User: The target is endonuclease VII from Caudoviricetes.

Target sequence: MTKLYSDLYRTCMTCGEEKLSTEFYVRNKKTGVRHSSCKECDKVRVKSRHKENPERTKNNDLKRLYGITLDEHTQMYEEQNGVCAICKGEGDGKWKKLCVDHDHETGKVRQLLCRNCNMMLGQVNDNVNLLSEMIKYLKRYQ

Starting minibinder: QRFLKYSKKQRRYLREFEAFLRRRGGKLTDEDARDFVDFMESLGDNDSYLYSNMEDFYELTFA

Computed backbone of the complex, before any changes:
């Protein structure tokens, strides 16, 4: 027999529901052995772990991405009065909603920007001459 | 490209995870790509946790 009911279905150890085997992450890539808890239960567990230590998780990600600590990020946020360094608007979201801006060539962190200002600056690749030409263009039609 | 059916944001996350796996000797299968995108979406759309989420997913299915 090439397929059995037990090969297609598993019972989740955590929620007790019978589910298709594809609803369980593969635990061992070499053997194809799957986890005993379903994907939904594993996702809930991971989400709960993040809620228990959100500052540690954010601190680690900031250090890996930008080389700054959460304390340094908070200090920048406070120094900017919680607003974008360019447009002075507040960012969106609940998790220190301003983006960390950095010089694309040196990698040096500059200031915190709202998502829109960060994206616009990235699109022009920090090209000041291009920005000046854009200003001239817009003034011609105002 | 391999990830054309994914959104621009999803493709960015997949490229980062593929690089993450390559440094650890792993390869990103199509099943893992779908699972990773679903995993990321279930945890919320928060760029601040990208690398922590990659580590968590890696521990679930690659470690």
């Amino acid at each position: 027999m090439t397929k059995l009911y037990s090969d297609l279905y598993r019972t989740c150890m955590t929620c007790g529901e019978e589910k298709l085997s594809t609803e369980f992450y593969v635990r061992n890539k070499k053997t194809g052995v799957r986890h005993s808890s379903c994907k939904e239960c594993d996702k809930v567990r991971v989400k709960s772990r993040h809620k228990e230590n959100p500052e540690r998780t954010k601190n680690n990600d900031l250090k890996r991405l930008y080389g700054i600590t959460l304390d340094e990020h908070t200090q920048m946020y406070e120094e900017q009065n919680g607003v974008c360094a360019i447009c002075k608007g507040e960012g969106d979201g609940k998790w220190k909603k301003l983006c960390v801006d950095h010089d694309h060539e040196t990698g040096k962190v500059r200031q915190l920007l709202c998502r829109n200002c960060n994206m616009m600056l990235g699109q022009v690749n920090d090209n000041v001459n291009l920005l000046s030409e854009m200003i001239k263009y817009l003034k011609r039609y105002q | 490209q391999r990830f054309l059916k994914y959104s621009k944001k999803q493709r960015r996350y997949l490229r980062e995870f593929e690089a993450f796996l390559r440094r650890r000797g792993g390869k990103l299968t199509d099943e893992d790509a779908r699972d990773f995108v679903d995993f990321m979406e279930s945890l919320g759309d928060n760029d601040s946790y990208l690398y922590s989420n990659m580590e968590d997913f890696y521990e679930l299915t690659f470690a």

Advisor: Every structure and binding outcome here comes from computation rather than experiment.

User: Sort the binder mutation L43V into one of three predicted bins: stronger binder, weaker binder, or no change.

Advisor: Stronger binder, as predicted, so it becomes the current lead. The starting design has no reliable pose, whereas V43, in helix 2, rests against target K43 and V46. The shorter hydrophobic side chain may let the helix settle closer.

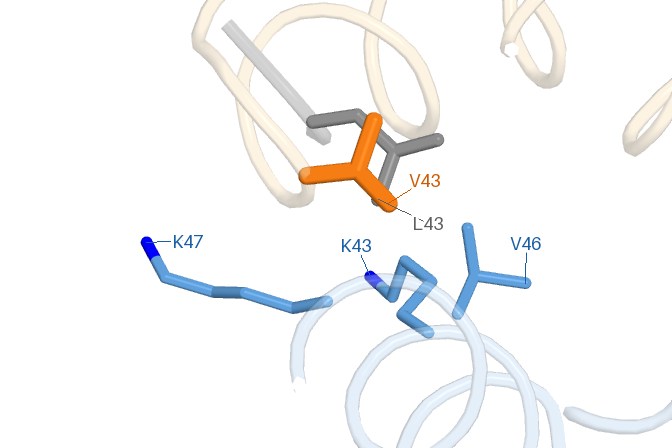
L43V near target K43, V46 and K47, with the old side chain gray, the new one orange and target residues blue. In every panel, a dashed line is a polar contact in that particular model; the description keeps to bonds found in a majority of the models.

User: Give me a call on F57L+L60T: keep, cut, or indifferent?

Advisor: Cut; predicted binding worsens. In helix 3, F57 and L60 both pack against target Y25, and L60 also meets target D42. The candidate has no dependable pose. Shrinking both probably uncovers the tyrosine, though their effects cannot be separated.

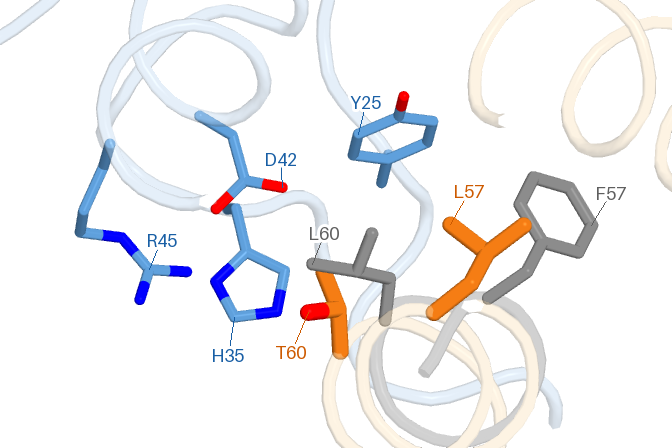
F57L+L60T with target Y25, H35, D42 and R45.

User: Before I put D45M on the order sheet, does it hurt binding?

Advisor: Yes, predicted binding suffers. The binder's loop residue D45 only grazes target H50, and methionine leaves the pose uncertain. So faint a contact does not explain the loss.

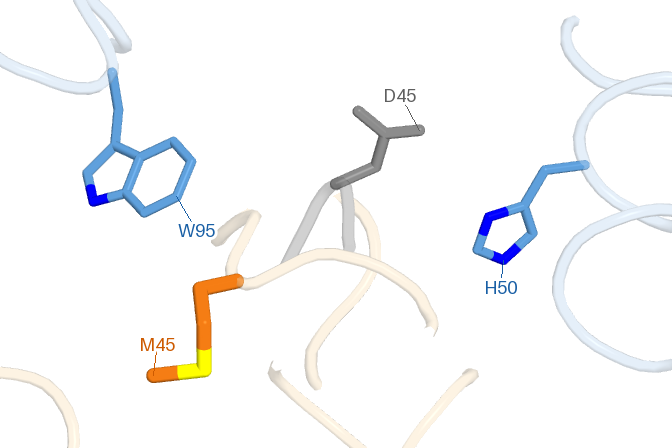
D45M laid onto the earlier pose, with target H50 and W95.

User: With N53D, would you expect a stronger or weaker binder?

Advisor: Weaker, by prediction. N53, in helix 3, hydrogen-bonds to target H50, and with aspartate no clear pose emerges. The shape is similar, so the added charge or lost hydrogen-bond donor may be responsible.

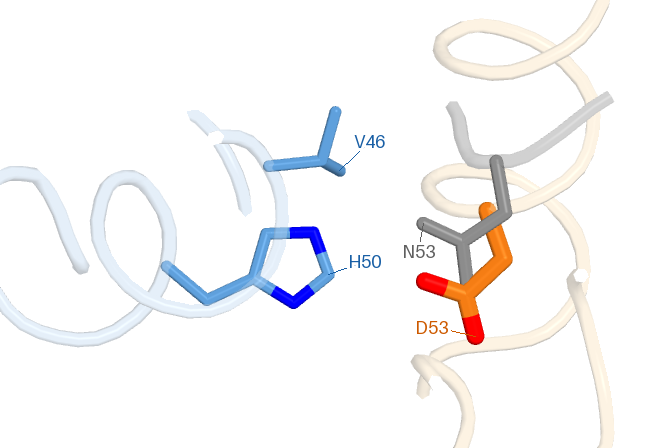
N53D with target V46 and H50.

User: Is the Y49D candidate likely to gain or lose affinity?

Advisor: It is expected to lose affinity. The binder's loop tyrosine lies against target H50, T57 and K58 and hydrogen-bonds to the P54 backbone. Aspartate merely brushes target T57 and D61, whose like charge may repel it. Binder Y51 gains packing on target D61, and binder D56 a hydrogen bond to target H50, apparently without compensating.

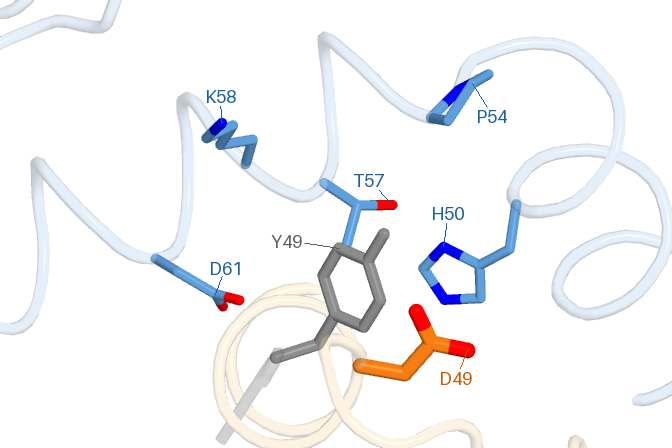
Y49D with target H50, P54, T57, K58 and D61.

User: Statement: S42A+Y49E would impair recognition of the target. True?

Advisor: True, predicted recognition is impaired, and the pose becomes unreliable. S42, in helix 2, had packed on target K43. Another acid replacing Y49 echoes the previous candidate, but alanine may contribute too.

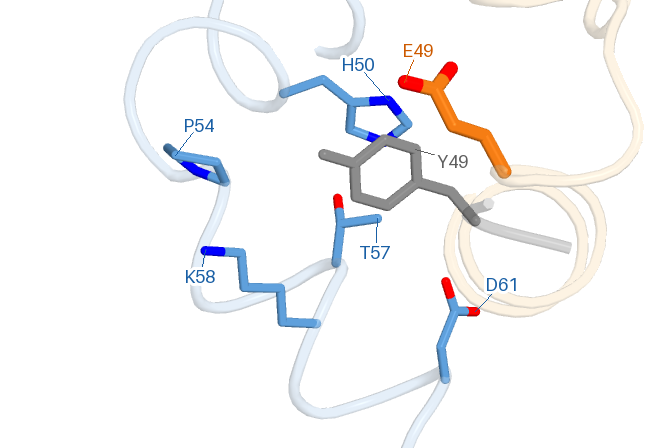
Y49E with target H50, P54, T57, K58 and D61.

User: Which bin does S42W fall in: stronger, weaker, or no change?

Advisor: Weaker, as modelled. Tryptophan extends serine's contact with target K43 to V44 and K47, and binder E31 and L60 gain contacts. However, binder V43 loses its packing on target K43 and V46, and binder Y49 leaves target H50. The bulky ring seems to displace its neighbors.

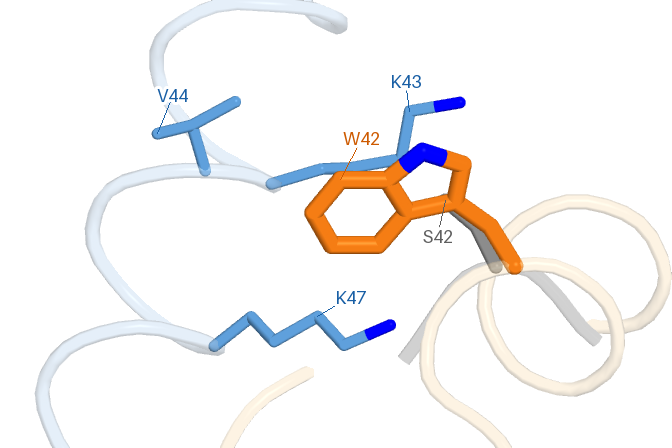
S42W with target K43, V44 and K47.

User: Keep, cut, or indifferent on T61Y?

Advisor: Cut; predicted binding worsens sharply. T61, in helix 3, hydrogen-bonds to K29 and the V26 backbone in a target loop. Tyrosine gives no trustworthy pose, probably because its hydroxyl sits too far out to make those bonds.

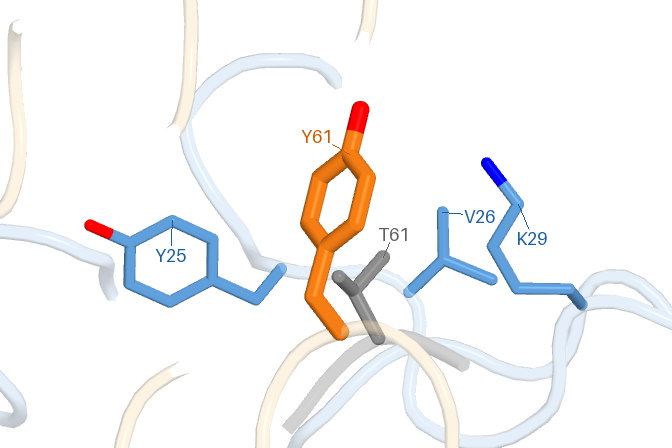
T61Y with target Y25, V26 and K29.

User: Would E31L+E55I hurt binding?

Advisor: Yes, predicted binding suffers badly, with no settled pose. E31, in helix 2, only skims target R34, but E55, in helix 3, forms a salt bridge with target R64. Losing that bridge is a plausible cause, though neither mutation appears alone.

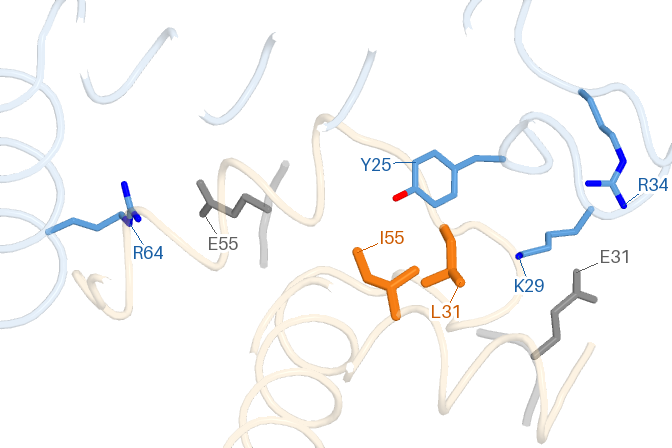
E31L+E55I laid onto the earlier pose, with target Y25, K29, R34 and R64.

User: Would D32G+F39H make a stronger or weaker binder?

Advisor: Much weaker, by prediction, and the pose is unresolved. In helix 2, D32 forms a salt bridge with target K29, while F39 packs on target K43 and V46. Glycine removes the charge and can loosen a helix, and histidine is more polar than phenylalanine. Either could matter.

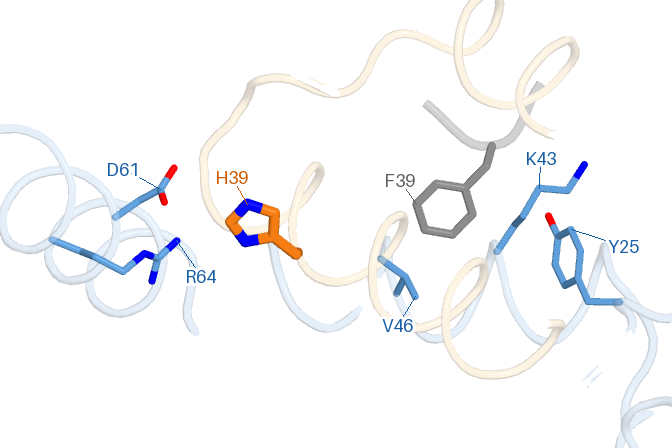
F39H laid onto the earlier pose, with target Y25, K43, V46, D61 and R64.

User: Should D35S+E55Q gain or lose affinity?

Advisor: It is expected to lose affinity, and its placement is uncertain. D35, in helix 2, packs on target Y25 and pairs with target K39, while binder E55 pairs with target R64. Neutral replacements cannot form these salt bridges, which suggests at least one charge is useful.

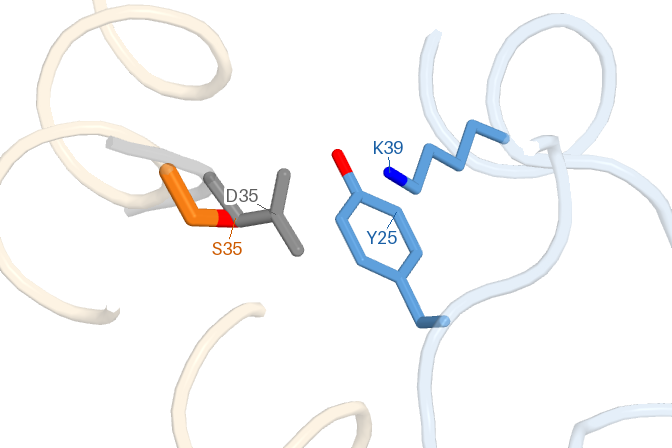
D35S with target Y25 and K39.

User: Y49G would impair recognition. True?

Advisor: Not true; predicted recognition improves, and Y49G joins L43V in the current lead. Glycine gives up the tyrosine's contacts and makes no stable ones itself. Binder D56 gains a hydrogen bond to target H50, but that also happens with Y49D, so it cannot be the whole explanation. Glycine may allow a loop shape that side chains hinder.

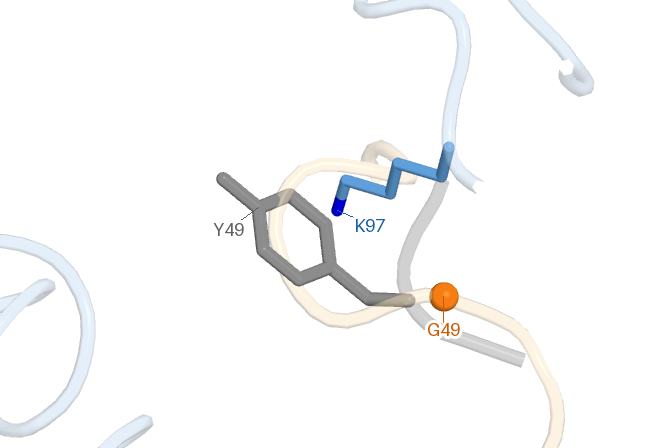
Y49G with target K97, the old binder laid onto the new pose.

User: Sort N53Y+A63Q: stronger, weaker, or no change?

Advisor: Much stronger, as predicted, and both mutations enter the current lead. N53 now only grazes target H50, whereas tyrosine packs against it. At the binder's tip, A63 has no lasting contact, and glutamine just brushes target R27, N28 and K29.

Binder S42, S52 and T61 gain hydrogen bonds to target K47, T57 and K29 respectively, while binder F39 leaves target K43. Ring packing on the histidine is a plausible benefit, but neither mutation can take sole credit.

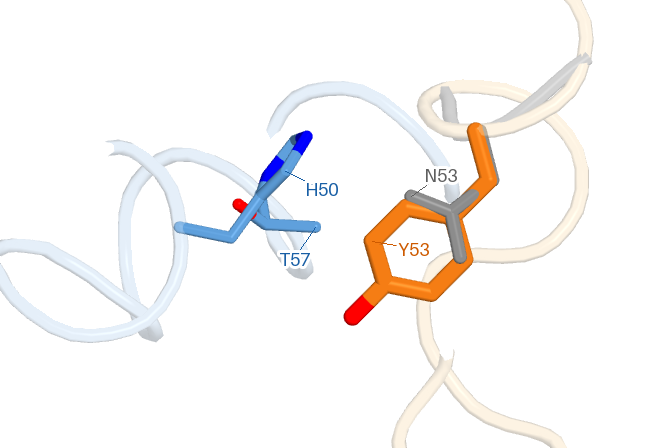
N53Y with target H50 and T57, the old binder laid onto the new pose.

User: What is your call on L60Q: keep, cut, or indifferent?

Advisor: Cut; predicted binding falls steeply. Binder L60 packs on target Y25 and D42, and its backbone hydrogen-bonds to target H35. Glutamine yields no reliable pose. Together with the earlier candidate carrying threonine, this suggests the spot needs a hydrophobic side chain.

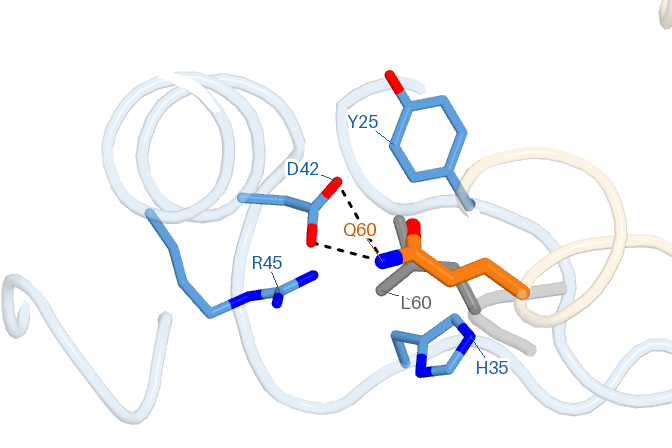
L60Q with target Y25, H35, D42 and R45.

User: Before I order G49N, does it hurt binding?

Advisor: Yes, predicted binding suffers greatly. In the current lead, the G49 backbone hydrogen-bonds to target D61, and with asparagine the pose is in doubt. Even a neutral side chain may crowd this close approach.

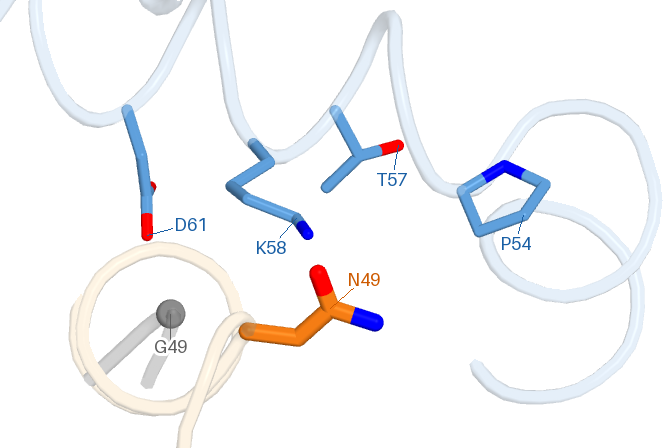
G49N with target P54, T57, K58 and D61.

User: Stronger or weaker with F39D+S52Q?

Advisor: Far weaker, as modelled, with no convincing pose. Binder F39 covers target V46, a poor partner for aspartate. S52, in helix 3, hydrogen-bonds to target N60, D61 and the T57 backbone, where glutamine may be too long. The blame could lie with either.

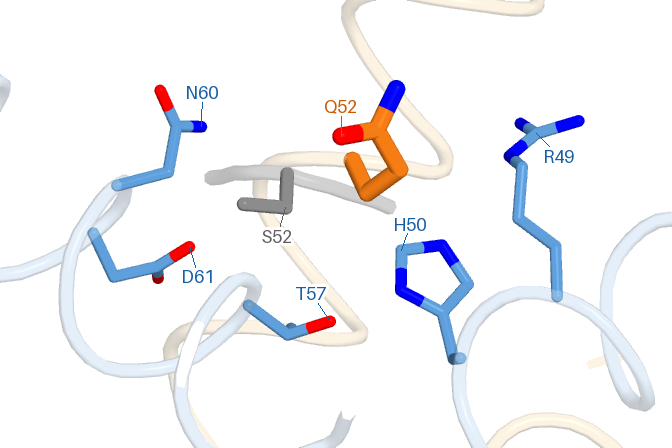
S52Q laid onto the earlier pose, with target R49, H50, T57, N60 and D61.

User: Assess whether Y51E gains or loses affinity.

Advisor: A large loss is expected. Y51, in helix 3, packs on target R64 and bonds through its backbone to target D61. Glutamate hardly reaches D61, and the pose moves, costing binder D35, S42 and V43 contacts with target Y25, K47 and V46 respectively. Lost ring packing and repulsion from D61 may both contribute.

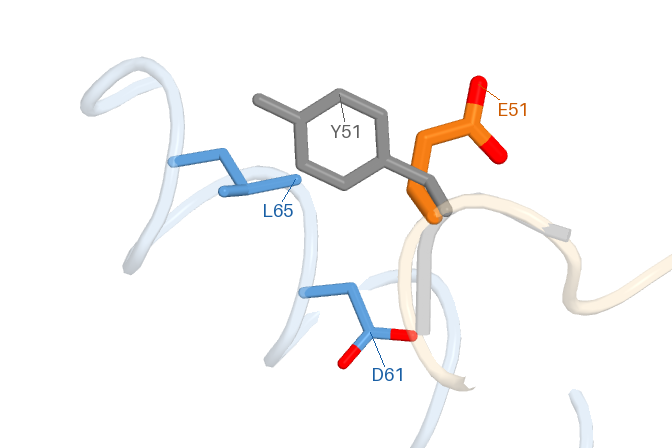
Y51E with target D61 and L65, the old binder laid onto the new pose.

User: R24Y+G49E would impair recognition. True?

Advisor: True, predicted recognition is severely impaired, and no firm pose remains. R24, in helix 1, has no consistent target contact, while binder G49 bonds to target D61. The other results at position 49 make glutamate the likelier cause, though R24Y could affect the fold.

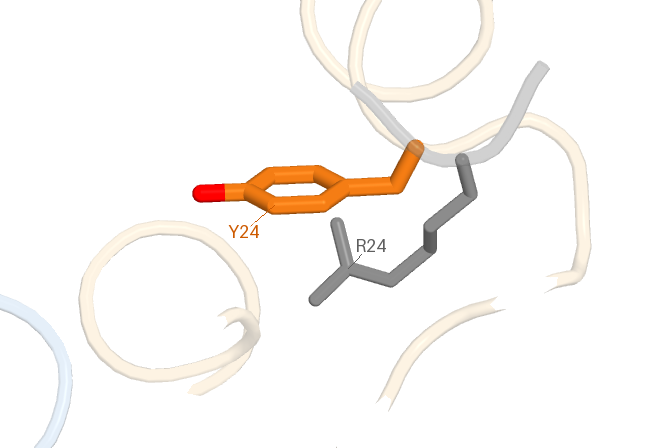
R24Y laid onto the earlier pose, with no target residue close enough to draw.

User: Which bin for L50V: stronger, weaker, or no change?

Advisor: No real change is predicted, so the current lead stays. Both residues, at the start of helix 3, hydrogen-bond to target D61 through the backbone, which probably explains the tolerance.

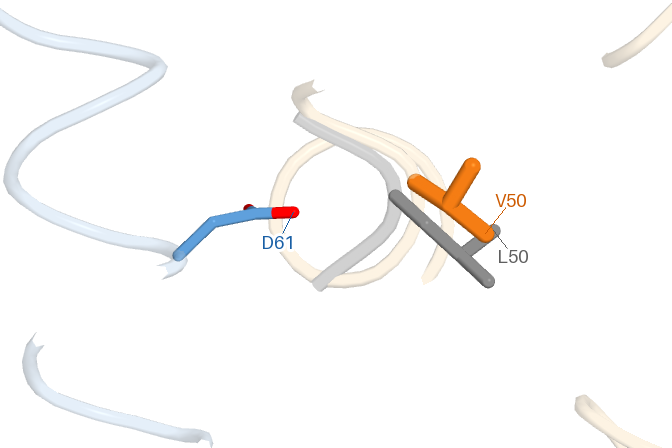
L50V with target D61.

User: Which design is best overall, and what does this target want?

Advisor: The best carries L43V+Y49G+N53Y+A63Q. It is predicted to bind far better than the start, with a confidently modelled interface.

Final sequence: QRFLKYSKKQRRYLREFEAFLRRRGGKLTDEDARDFVDFMESVGDNDSGLYSYMEDFYELTFQ

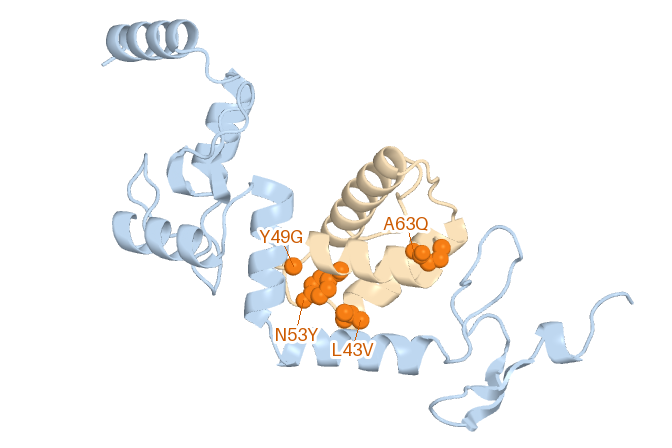
The final complex, with the target pale blue, the binder pale orange and side chains that differ from the start as orange spheres.

The predictions favor hydrophobic packing from binder F39 and V43 on target V46, and from F57 and L60 on target Y25. Aromatic Y51 and Y53 rest on target R64 and H50. Binder acids E31, D32, D35, D38, E55 and D56 pair with target R34, K29, K39, K43, R64 and R49 respectively, though none is varied alone.

Around target D61, the predictions favor a close backbone approach by binder residues 49 to 52, with glycine at 49, serine at 52, and leucine or valine at 50. Small polar S42 and T61 suit the target's K43 and K47 and its V26 to K29 loop respectively.

The models argue against acids at binder positions 49, 51 and 53, bulky rings at 42 and 61, polar replacements for L60, and replacing G49 even with a neutral asparagine.